The binder covers a mostly helical surface of a bacterial HEPN domain-containing protein, formed by one helix near the N terminus and another at the C terminus. Nonpolar side chains lie there among glutamates and lysines. The binder is a nanobody, with loops CDR1, CDR2 and CDR3, numbered sequentially along its chain. All structures and binding effects here are model predictions, and experiments might show otherwise.

Target sequence: MKHDAAVGNALVLYRLESAGEKLTAAKDLLENKHYKDSVSRSYYAIFTAARALLATRQLDSSKHSGVISLFNQHFVKNGFICKDASKWLERAKLYREQADYGDFYIVSREEAEAQIKSATQFIEEVEKAIEKTK

Starting nanobody, the first lead: DVQLVESGGGLVQPGGSLRLSCAASESIFRNSIMAWYRQGPGEQRELVAVIVSPRLIFYADSVKGRFTISRDNAKNMVYLLMSNLRPEDTAVYYCNRFLKQPWGQGTQVTVSS

Predicted structure:
Amino acid sequence: MKHDAAVGNALVLYRLESAGEKLTAAKDLLENKHYKDSVSRSYYAIFTAARALLATRQLDSSKHSGVISLFNQHFVKNGFICKDASKWLERAKLYREQADYGDFYIVSREEAEAQIKSATQFIEEVEKAIEKTK
Amino acid sequence: DVQLVESGGGLVQPGGSLRLSCAASESIFRNSIMAWYRQGPGEQRELVAVIVSPRLIFYADSVKGRFTISRDNAKNMVYLLMSNLRPEDTAVYYCNRFLKQPWGQGTQVTVSS
């Protein structure tokens, strides 16, 4: 309520916390050899962090593609966040789609590890970008 | 068991300084956004400061420029350096993961002449 607004944009903070929780879940799933689920969690960590950055400009979309389009349009194309962030987001989306909907699709440990690394880097870049909006 | 131990409170005169400390288990600090909250007499608990990362820190407007939050992940510690204290800063101060339970016992800060 009012105390969340007193420390800045509460939605930004909530989404950053949620992204961190999803990254932790991805790491736990990797450790327990649930690689498909780990990749899915890494995507949602990245996606939720992207929504945290969008919240700094009161932008949102109910669709995944809308979130990605707004992120690229408002932050990547103008150089506000590095172009690698766009690559990580698009790649994570593709891996999540394959993991969630690909019949007989097998996710390797190496792929799950790579997505955790990408999500970690993405969240770090989002945090830097949010700092610049302050 | 998630234990949060706040310390460093006390009685201080207006304009004084205190440094609060928060110790918690390693599992709490490694993957969590940490925050300090406070609850004054008859008031709801309010967020005072949030540390997302060393580069991304948020403060309530009422404490900006006077309070500094920091963390030492190697020691599993969060700190709140409070300067230029005012009577309205009187409260029980709690540290916790951002938007999580349970709460520790807190540490009382009383600013009075």
């Amino acid at each position: 309520m009012k105390h969340d607004a007193a420390v800045g944009n509460a939605l930004v903070l909530y989404r950053l916390e949620s992204a961190g929780e999803k990254l932790t879940a991805a790491k736990d799933l990797l450790e327990n050899k649930h690689y498909k689920d780990s990749v899915s969690r890494s995507y949602y960590a990245i996606f939720t962090a992207a929504r945290a950055l969008l919240a700094t400009r009161q932008l949102d979309s109910s669709k995944h593609s809308g979130v990605i389009s707004l992120f690229n349009q408002h932050f990547v194309k103008n150089g506000f966040i590095c172009k690698d962030a766009s690559k990580w987001l698009e790649r994570a989306k593709l891996y999540r789609e394959q993991a969630d909907y690909g019949d007989f699709y097998i996710v390797s440990r190496e792929e799950a590890e790579a997505q955790i690394k990408s999500a970690t880097q993405f969240i770090e870049e989002v945090e830097k970008a949010i700092e610049k909006t302050k | 068991d998630v234990q949060l131990v706040e310390s460093g409170g006390g009685l201080v005169q207006p304009g004084g300084s205190l440094r609060l400390s928060c110790a918690a288990s390693e599992s709490i600090f490694r993957n969590s956004i940490m925050a300090w909250y406070r609850q004054g007499p008859g008031e709801q608990r309010e967020l005072v400061a949030v540390i997302v990362s060393p580069r991304l820190i948020f403060y309530a407007d009422s404490v900006k420029g006077r309070f500094t939050i920091s963390r030492d992940n190697a020691k599993n510690m969060v700190y709140l350096l409070m300067s230029n204290l005012r009577p309205e800063d009187t409260a029980v101060y709690y540290c916790n993961r951002f938007l999580k339970q349970p709460w520790g016992q807190g540490t009382q800060v009383t600013v009075s002449s």

## Mutant 1: Position 50

The edit V50F enlarges a CDR2 valine that rests against target Leu13. The calculation strongly disfavors it, and yields no reliable binding pose. A phenyl ring probably needs more room than this spot offers. The starting design remains the current lead.

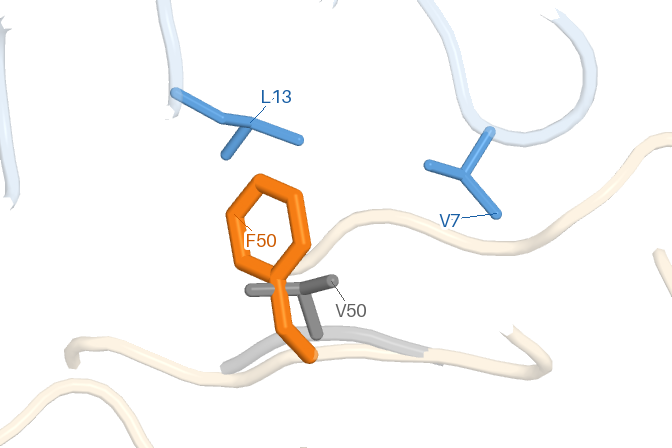
V50F is overlaid on the lead's pose near target Val7 and Leu13, with the old side chain gray, the new one orange and target residues blue. Only one of the repeated predictions is pictured each time, with dashes for its possible hydrogen bonds; the text goes by what most predictions agree on, which may be fewer bonds.

## Mutant 2: Positions 53, 56 and 98

S53G, L56V and F98G each shrink a side chain. In CDR2, Ser53 grazes target Glu127, and Leu56 lies against Glu127, Ile130 and Glu131. In CDR3, Phe98 covers target Leu13 and Glu17. Predicted affinity is far lower, and no clear pose emerges. Stripping side chains from both helices at once may leave too little contact, though no single edit can be blamed.

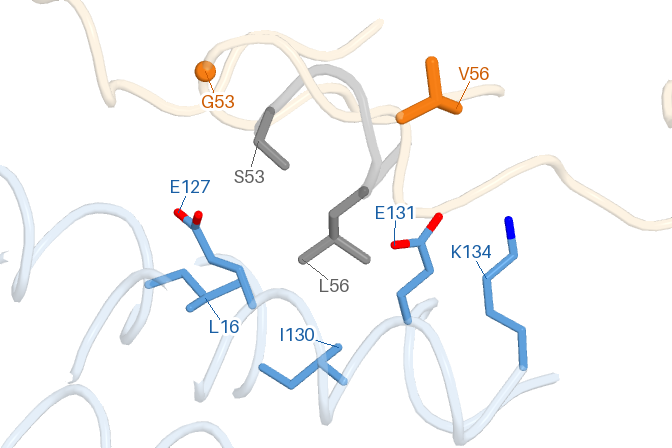
L56V and S53G are shown near target Leu16, Glu127, Ile130, Glu131 and Lys134.

## Mutant 3: Positions 55 and 98

R55L replaces a CDR2 arginine whose positive charge sits close to that of target Lys128. F98Y adds a hydroxyl to the ring touching target Leu13 and Glu17. The pair is predicted to bind better and becomes the current lead.

Leu55 now packs against target Glu124 and Lys128, while Tyr98 retains only Leu13. The binder's Ser53 also gains a hydrogen bond to target Glu127. Trading charge repulsion for nonpolar contact is a plausible reason, but either edit could be responsible.

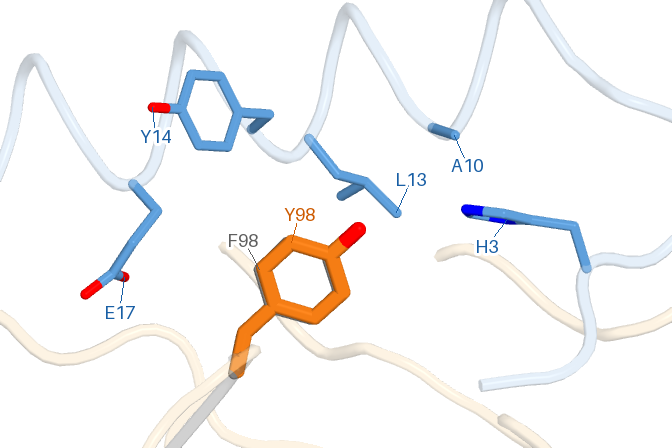
F98Y is shown with target His3, Ala10, Leu13, Tyr14 and Glu17.

## Mutant 4: Position 57

I57A trims a CDR2 residue whose backbone hydrogen-bonds to target Lys134. The mutant underperforms in silico and is set aside. Alanine makes the same bond, so the contacts do not explain the loss. The branched isoleucine may help hold the strand in shape.

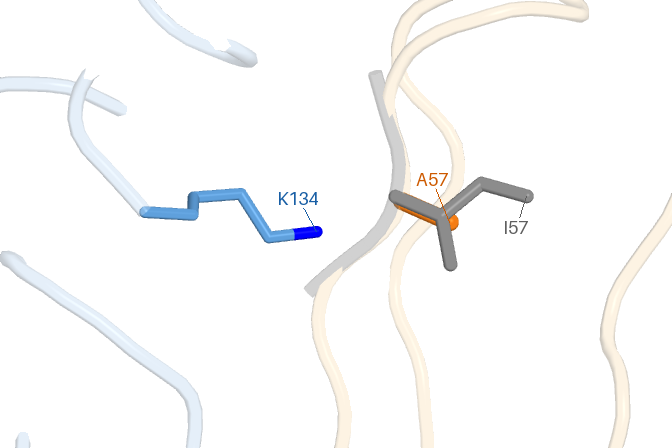
I57A is shown beside target Lys134.

## Mutant 5: Positions 31 and 56

N31E puts a charge on a CDR1 residue that hydrogen-bonds to target Thr24. L56T shortens the leucine lying on target Glu127, Ile130 and Glu131 and makes it polar. Together they are predicted to be very harmful, leaving no dependable pose. Glutamate may be unwelcome on this acidic helix, and threonine may cover Ile130 poorly.

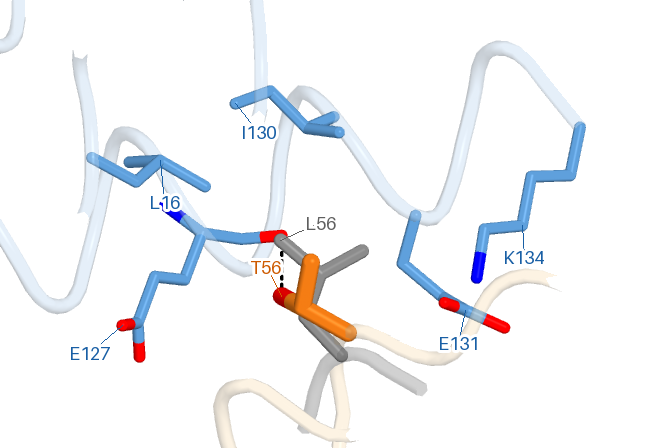
L56T is shown among target Leu16, Glu127, Ile130, Glu131 and Lys134.

## Mutant 6: Positions 50 and 52

V50W and V52N replace two CDR2 valines, the first touching target Leu13 and the second Leu16 and Glu127. This mutant is predicted to bind much worse, and its placement is uncertain. Tryptophan likely crowds the site, as phenylalanine seemed to, and a polar amide against Leu16 could add to the cost.

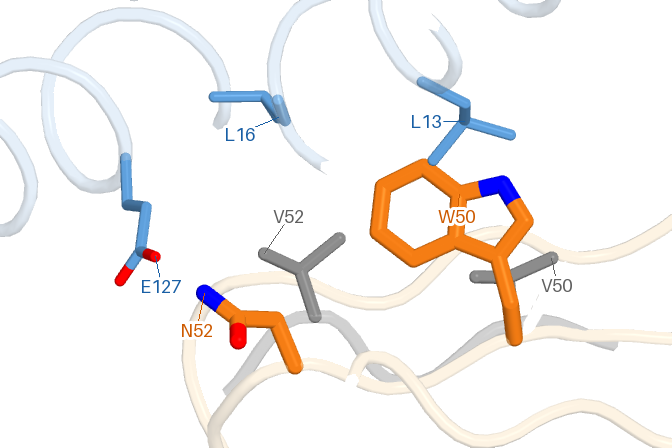
V52N and V50W are overlaid on the lead's pose near target Leu13, Leu16 and Glu127.

## Mutant 7: Positions 33, 55 and 98

I33F enlarges a CDR1 residue resting on target Leu16 and Glu17. L55R and Y98F restore the starting residues where leucine meets target Glu124 and Lys128 and tyrosine meets Leu13. Predicted affinity is lower, so the lead stands.

Phe33 adds contact with target Leu13, Phe98 regains Glu17, and Arg55 forms a salt bridge with Glu131. However, the binder's Arg30, Asn31 and Val52 lose their links to target Asp28, Thr24 and Leu16, respectively. The larger ring may nudge CDR1 away, but the reversions alone could account for the decline.

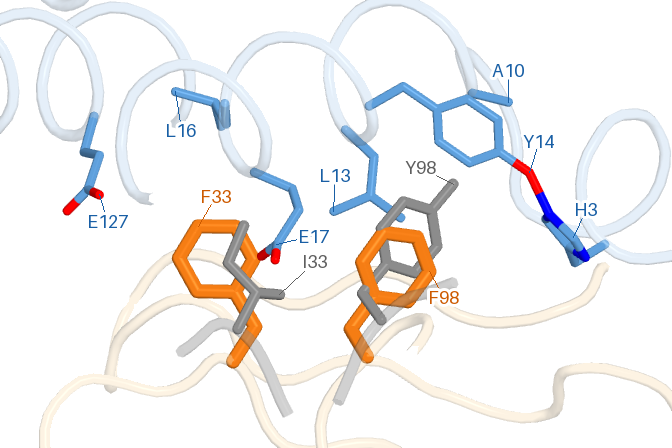
I33F and Y98F are shown with target Leu13, Tyr14, Leu16, Glu17 and Glu127.

## Mutant 8: Position 53

S53K puts a long, positive side chain in place of the serine hydrogen-bonded to target Glu127. The edit is heavily disfavored by the calculation.

Lys53 does form a salt bridge with Glu127, and the binder's Lys100 gains one with target Glu17. Yet the binder's Arg30, Asn31 and Val52 again let go of target Asp28, Thr24 and Leu16. Fitting in the lysine apparently shifts the binder, so an attractive charge pair comes at the expense of contacts elsewhere.

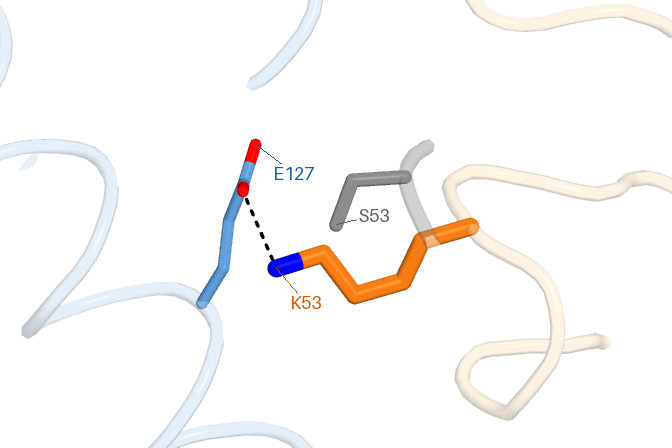
S53K is shown next to target Glu127.

## Mutant 9: Position 98

Y98H puts a smaller, more polar ring where tyrosine touches target Leu13. It outperforms the current lead in silico and takes its place.

His98 keeps the Leu13 contact, and the binder's Ile33 shifts from target Leu16 to Leu13. Meanwhile, the binder's Val50 leaves Leu13, and its Lys100 loses a salt bridge with target Glu21. These changes offer no clear reason for the gain.

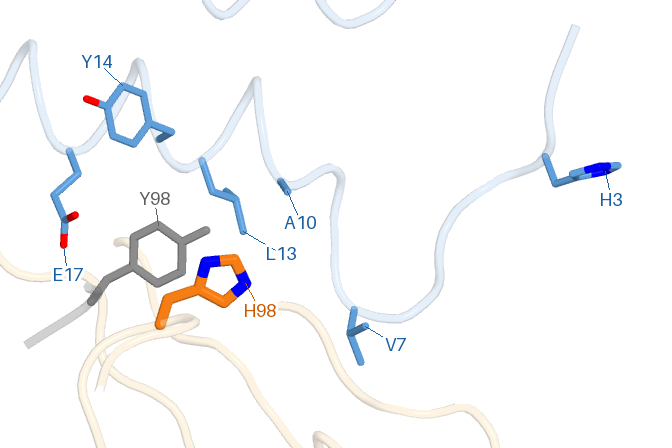
Y98H is shown near target Val7, Ala10, Leu13, Tyr14 and Glu17.

## Mutant 10: Positions 33, 98 and 99

I33V shortens a residue that touches target Leu13 and Glu17 and hydrogen-bonds to Glu17 through the backbone. H98Y returns tyrosine to the spot on Leu13, and L99G removes a CDR3 side chain that only brushes target Ala10. The calculation favors the combination, which becomes the current lead.

Val33 keeps the backbone bond and packs on target Leu16 and Glu17. Tyr98 now lies against target Asp4, Leu13 and Tyr14, with a hydrogen bond to Asp4, while Gly99 makes no lasting contact. The binder also gains contacts from Asn31 to target Leu23 and Val50 to Leu13, plus a salt bridge from Arg97 to Glu17. Smaller neighbors may let the tyrosine settle differently, which would mean that the preferred ring depends on its surroundings.

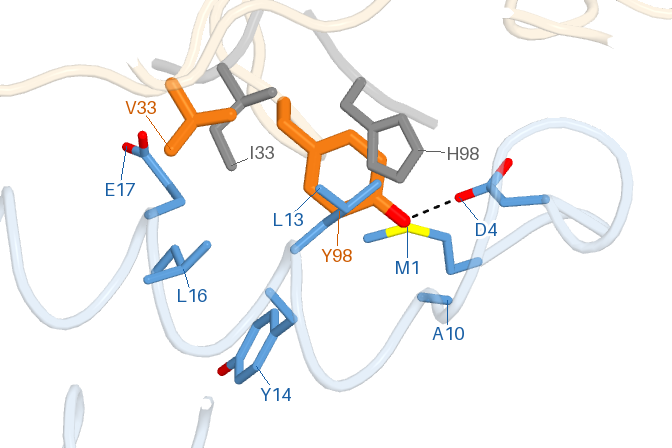
H98Y and I33V are shown with target Asp4, Leu13, Tyr14, Leu16 and Glu17.

## Mutant 11: Positions 32, 53 and 58

S32L and S53N enlarge serines that respectively skim target Glu17 and hydrogen-bond to Glu127. F58Y adds a hydroxyl to the CDR2 ring nestled against target Val7, Leu13 and Lys134. Predicted affinity falls sharply, and no convincing pose is found. Every edit adds bulk, so crowding is plausible, but its source is unresolved.

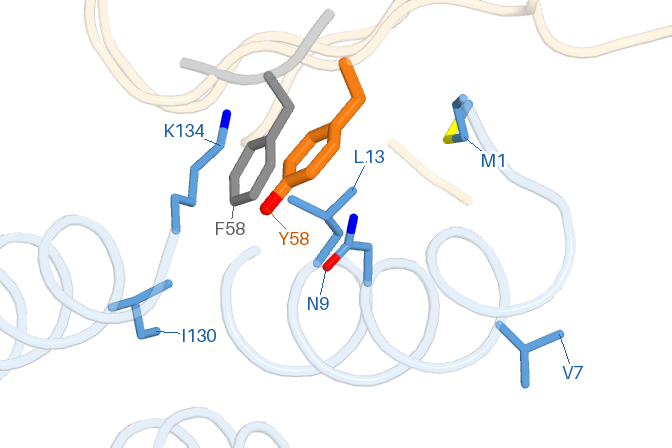
F58Y is shown among target Val7, Asn9, Leu13, Ile130 and Lys134.

## Mutant 12: Positions 59 and 100

Y59W enlarges a CDR2 ring in glancing contact with target Ala6 and Val7. K100E reverses the charge of a CDR3 lysine that touches target Glu17 and forms a salt bridge with Glu21. The mutant is predicted to bind worse and is dropped.

Trp59 makes no persistent contact, and Glu100 sits close to both target glutamates. Turning attraction into repulsion is the likelier cause.

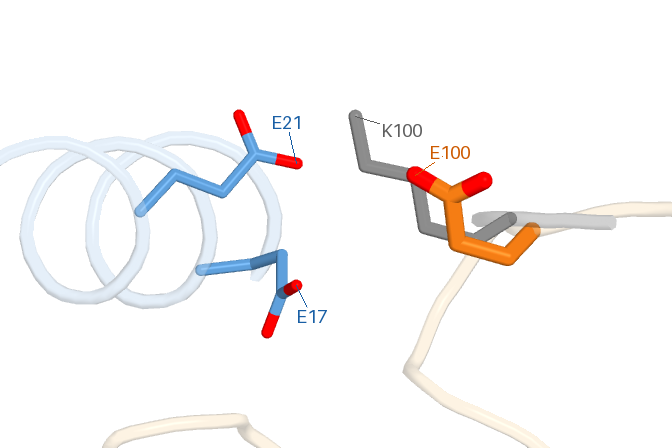
K100E is shown facing target Glu17 and Glu21.

## Mutant 13: Positions 55 and 97

L55F replaces the leucine against target Lys128, and R97L replaces the CDR3 arginine that forms salt bridges with target Glu17 and Glu21. The pair underperforms by a wide margin in silico.

Phe55 packs on target Glu124 and Lys128, but Leu97 scarcely reaches Glu17, and the binder's framework residue Leu47 loses target Val7. The missing salt bridges probably matter most, although neither edit is tested alone.

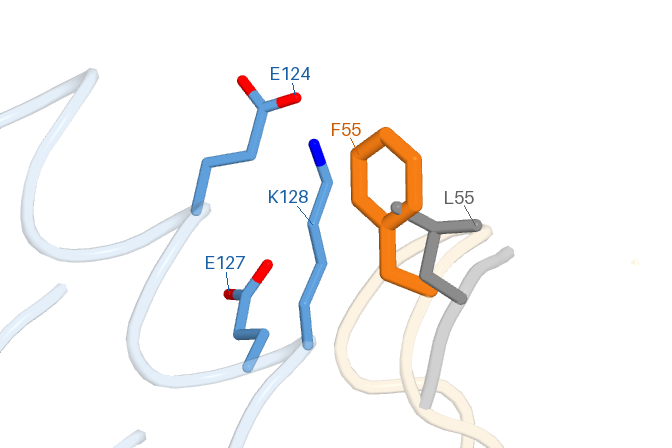
L55F is shown beside target Glu124, Glu127 and Lys128.

## Mutant 14: Positions 53, 58 and 98

S53P removes the hydroxyl bonded to target Glu127. F58D puts an acid in place of the ring on target Val7, Leu13 and Lys134. Y98H replaces the tyrosine spanning target Asp4, Leu13 and Tyr14. The set is predicted to be highly harmful.

Pro53 makes only slight contact with Glu127. Asp58 forms a salt bridge with Lys134 and hydrogen bonds to the backbone of target Ala6 and Val7, but gives up Leu13. His98 trades its bond to Asp4 for one to target Glu17. The binder's Asn31, Val33 and Val52 also lose packing contacts. The new polar bonds seem unable to make up for the lost packing.

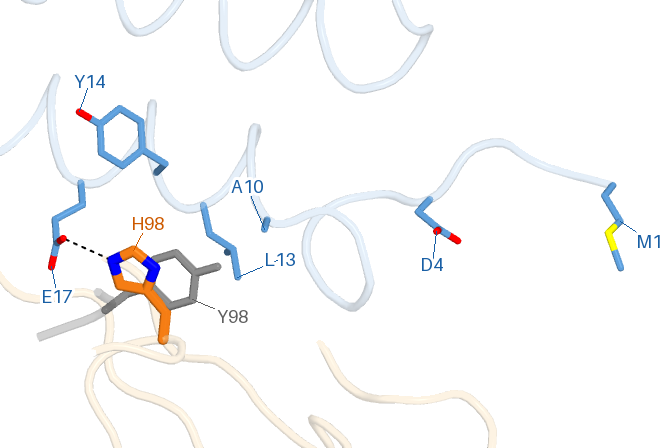
Y98H is shown with target Asp4, Ala10, Leu13, Tyr14 and Glu17.

## Mutant 15: Positions 58, 97 and 98

F58G deletes the ring against target Val7, Leu13 and Lys134. R97K alters the arginine paired with target Glu17 and Glu21, and Y98I replaces the ring on target Asp4, Leu13 and Tyr14. The calculation strongly disfavors this mutant and cannot place it reliably. Since lysine preserves the charge, losing both aromatic rings around Leu13 is the more likely explanation.

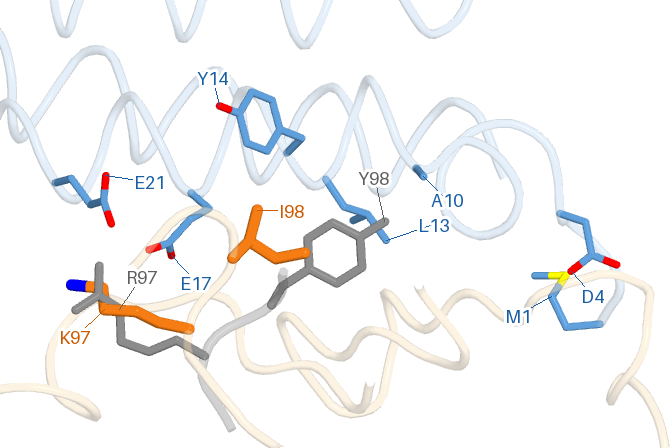
Y98I and R97K are shown near target Asp4, Leu13, Tyr14, Glu17 and Glu21.

## Mutant 16: Positions 30, 55 and 98

R30Y replaces the CDR1 arginine that forms a salt bridge with target Asp28. L55V shortens the leucine on target Lys128, and Y98H again replaces the tyrosine on target Asp4, Leu13 and Tyr14. Predicted affinity is much lower.

Tyr30 rests on target Thr24, Val55 moves to Glu127, and His98 retains only Leu13. The binder's Asn31 and Val33 lose target Leu23 and Leu16, as in the other His98 mutant of this lead. Histidine may therefore suit this setting less well, but the lost Asp28 salt bridge could matter too.

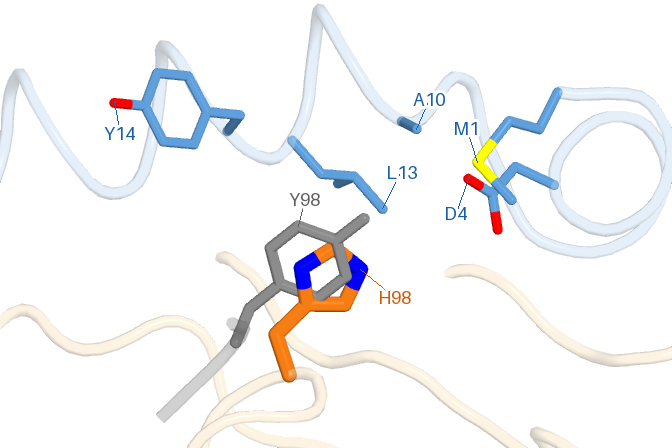
Y98H is shown with target Met1, Asp4, Ala10, Leu13 and Tyr14.

## Mutant 17: Positions 56, 58 and 100

L56H makes the residue on target Glu127, Ile130 and Glu131 polar. F58I removes the ring from target Val7, Leu13 and Lys134, and K100G deletes the lysine beside target Glu17 and Glu21. The mutant is predicted to bind far worse, with no trustworthy pose. Nonpolar packing and charge pairing are probably weakened together.

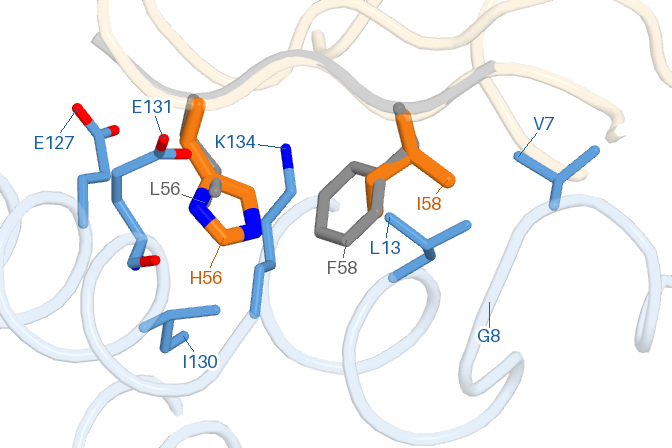
F58I and L56H are overlaid on the lead's pose near target Val7, Leu13, Glu127, Ile130, Glu131 and Lys134.

## The resulting design

Mutant 10 is the best overall, carrying I33V, R55L, F98Y and L99G. It is predicted to bind far better than the starting nanobody, and its interface is modelled with confidence.

Final sequence: DVQLVESGGGLVQPGGSLRLSCAASESIFRNSVMAWYRQGPGEQRELVAVIVSPLLIFYADSVKGRFTISRDNAKNMVYLLMSNLRPEDTAVYYCNRYGKQPWGQGTQVTVSS

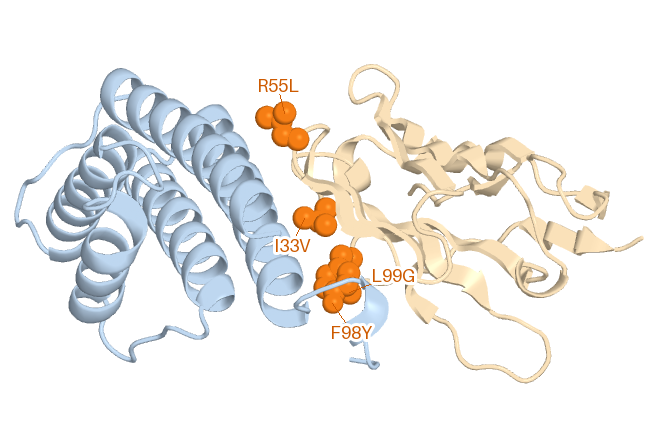
The final complex is shown with the target pale blue, the binder pale orange and the side chains that differ from the start as orange spheres.

## What this target wants

The predictions favor closely fitted nonpolar side chains over target Val7, Leu13, Leu16 and Ile130. On the binder, these are valines at 33, 50 and 52, leucines at 47 and 56, and phenylalanine at 58. Every mutant altering Leu56 or Phe58 fares far worse in silico, though always alongside other edits. Binder position 98 suits an aromatic ring, with tyrosine reaching target Asp4 in the design that also has Val33 and Gly99.

Around this core, the predictions favor positive charge from the binder's Arg97 and Lys100 facing target Glu17 and Glu21, and from its Arg30 facing Asp28. The binder's Asn31 and Ser53 supply compact hydrogen-bonding groups for target Thr24 and Glu127. Leucine appears preferable to arginine at binder position 55, beside target Lys128, and isoleucine is favored over alanine at 57.

The calculations argue against large rings at binder position 50, lysine at 53, and negative charge facing the target's glutamates. They also caution against adding a salt bridge when it displaces packing and hydrogen bonds elsewhere.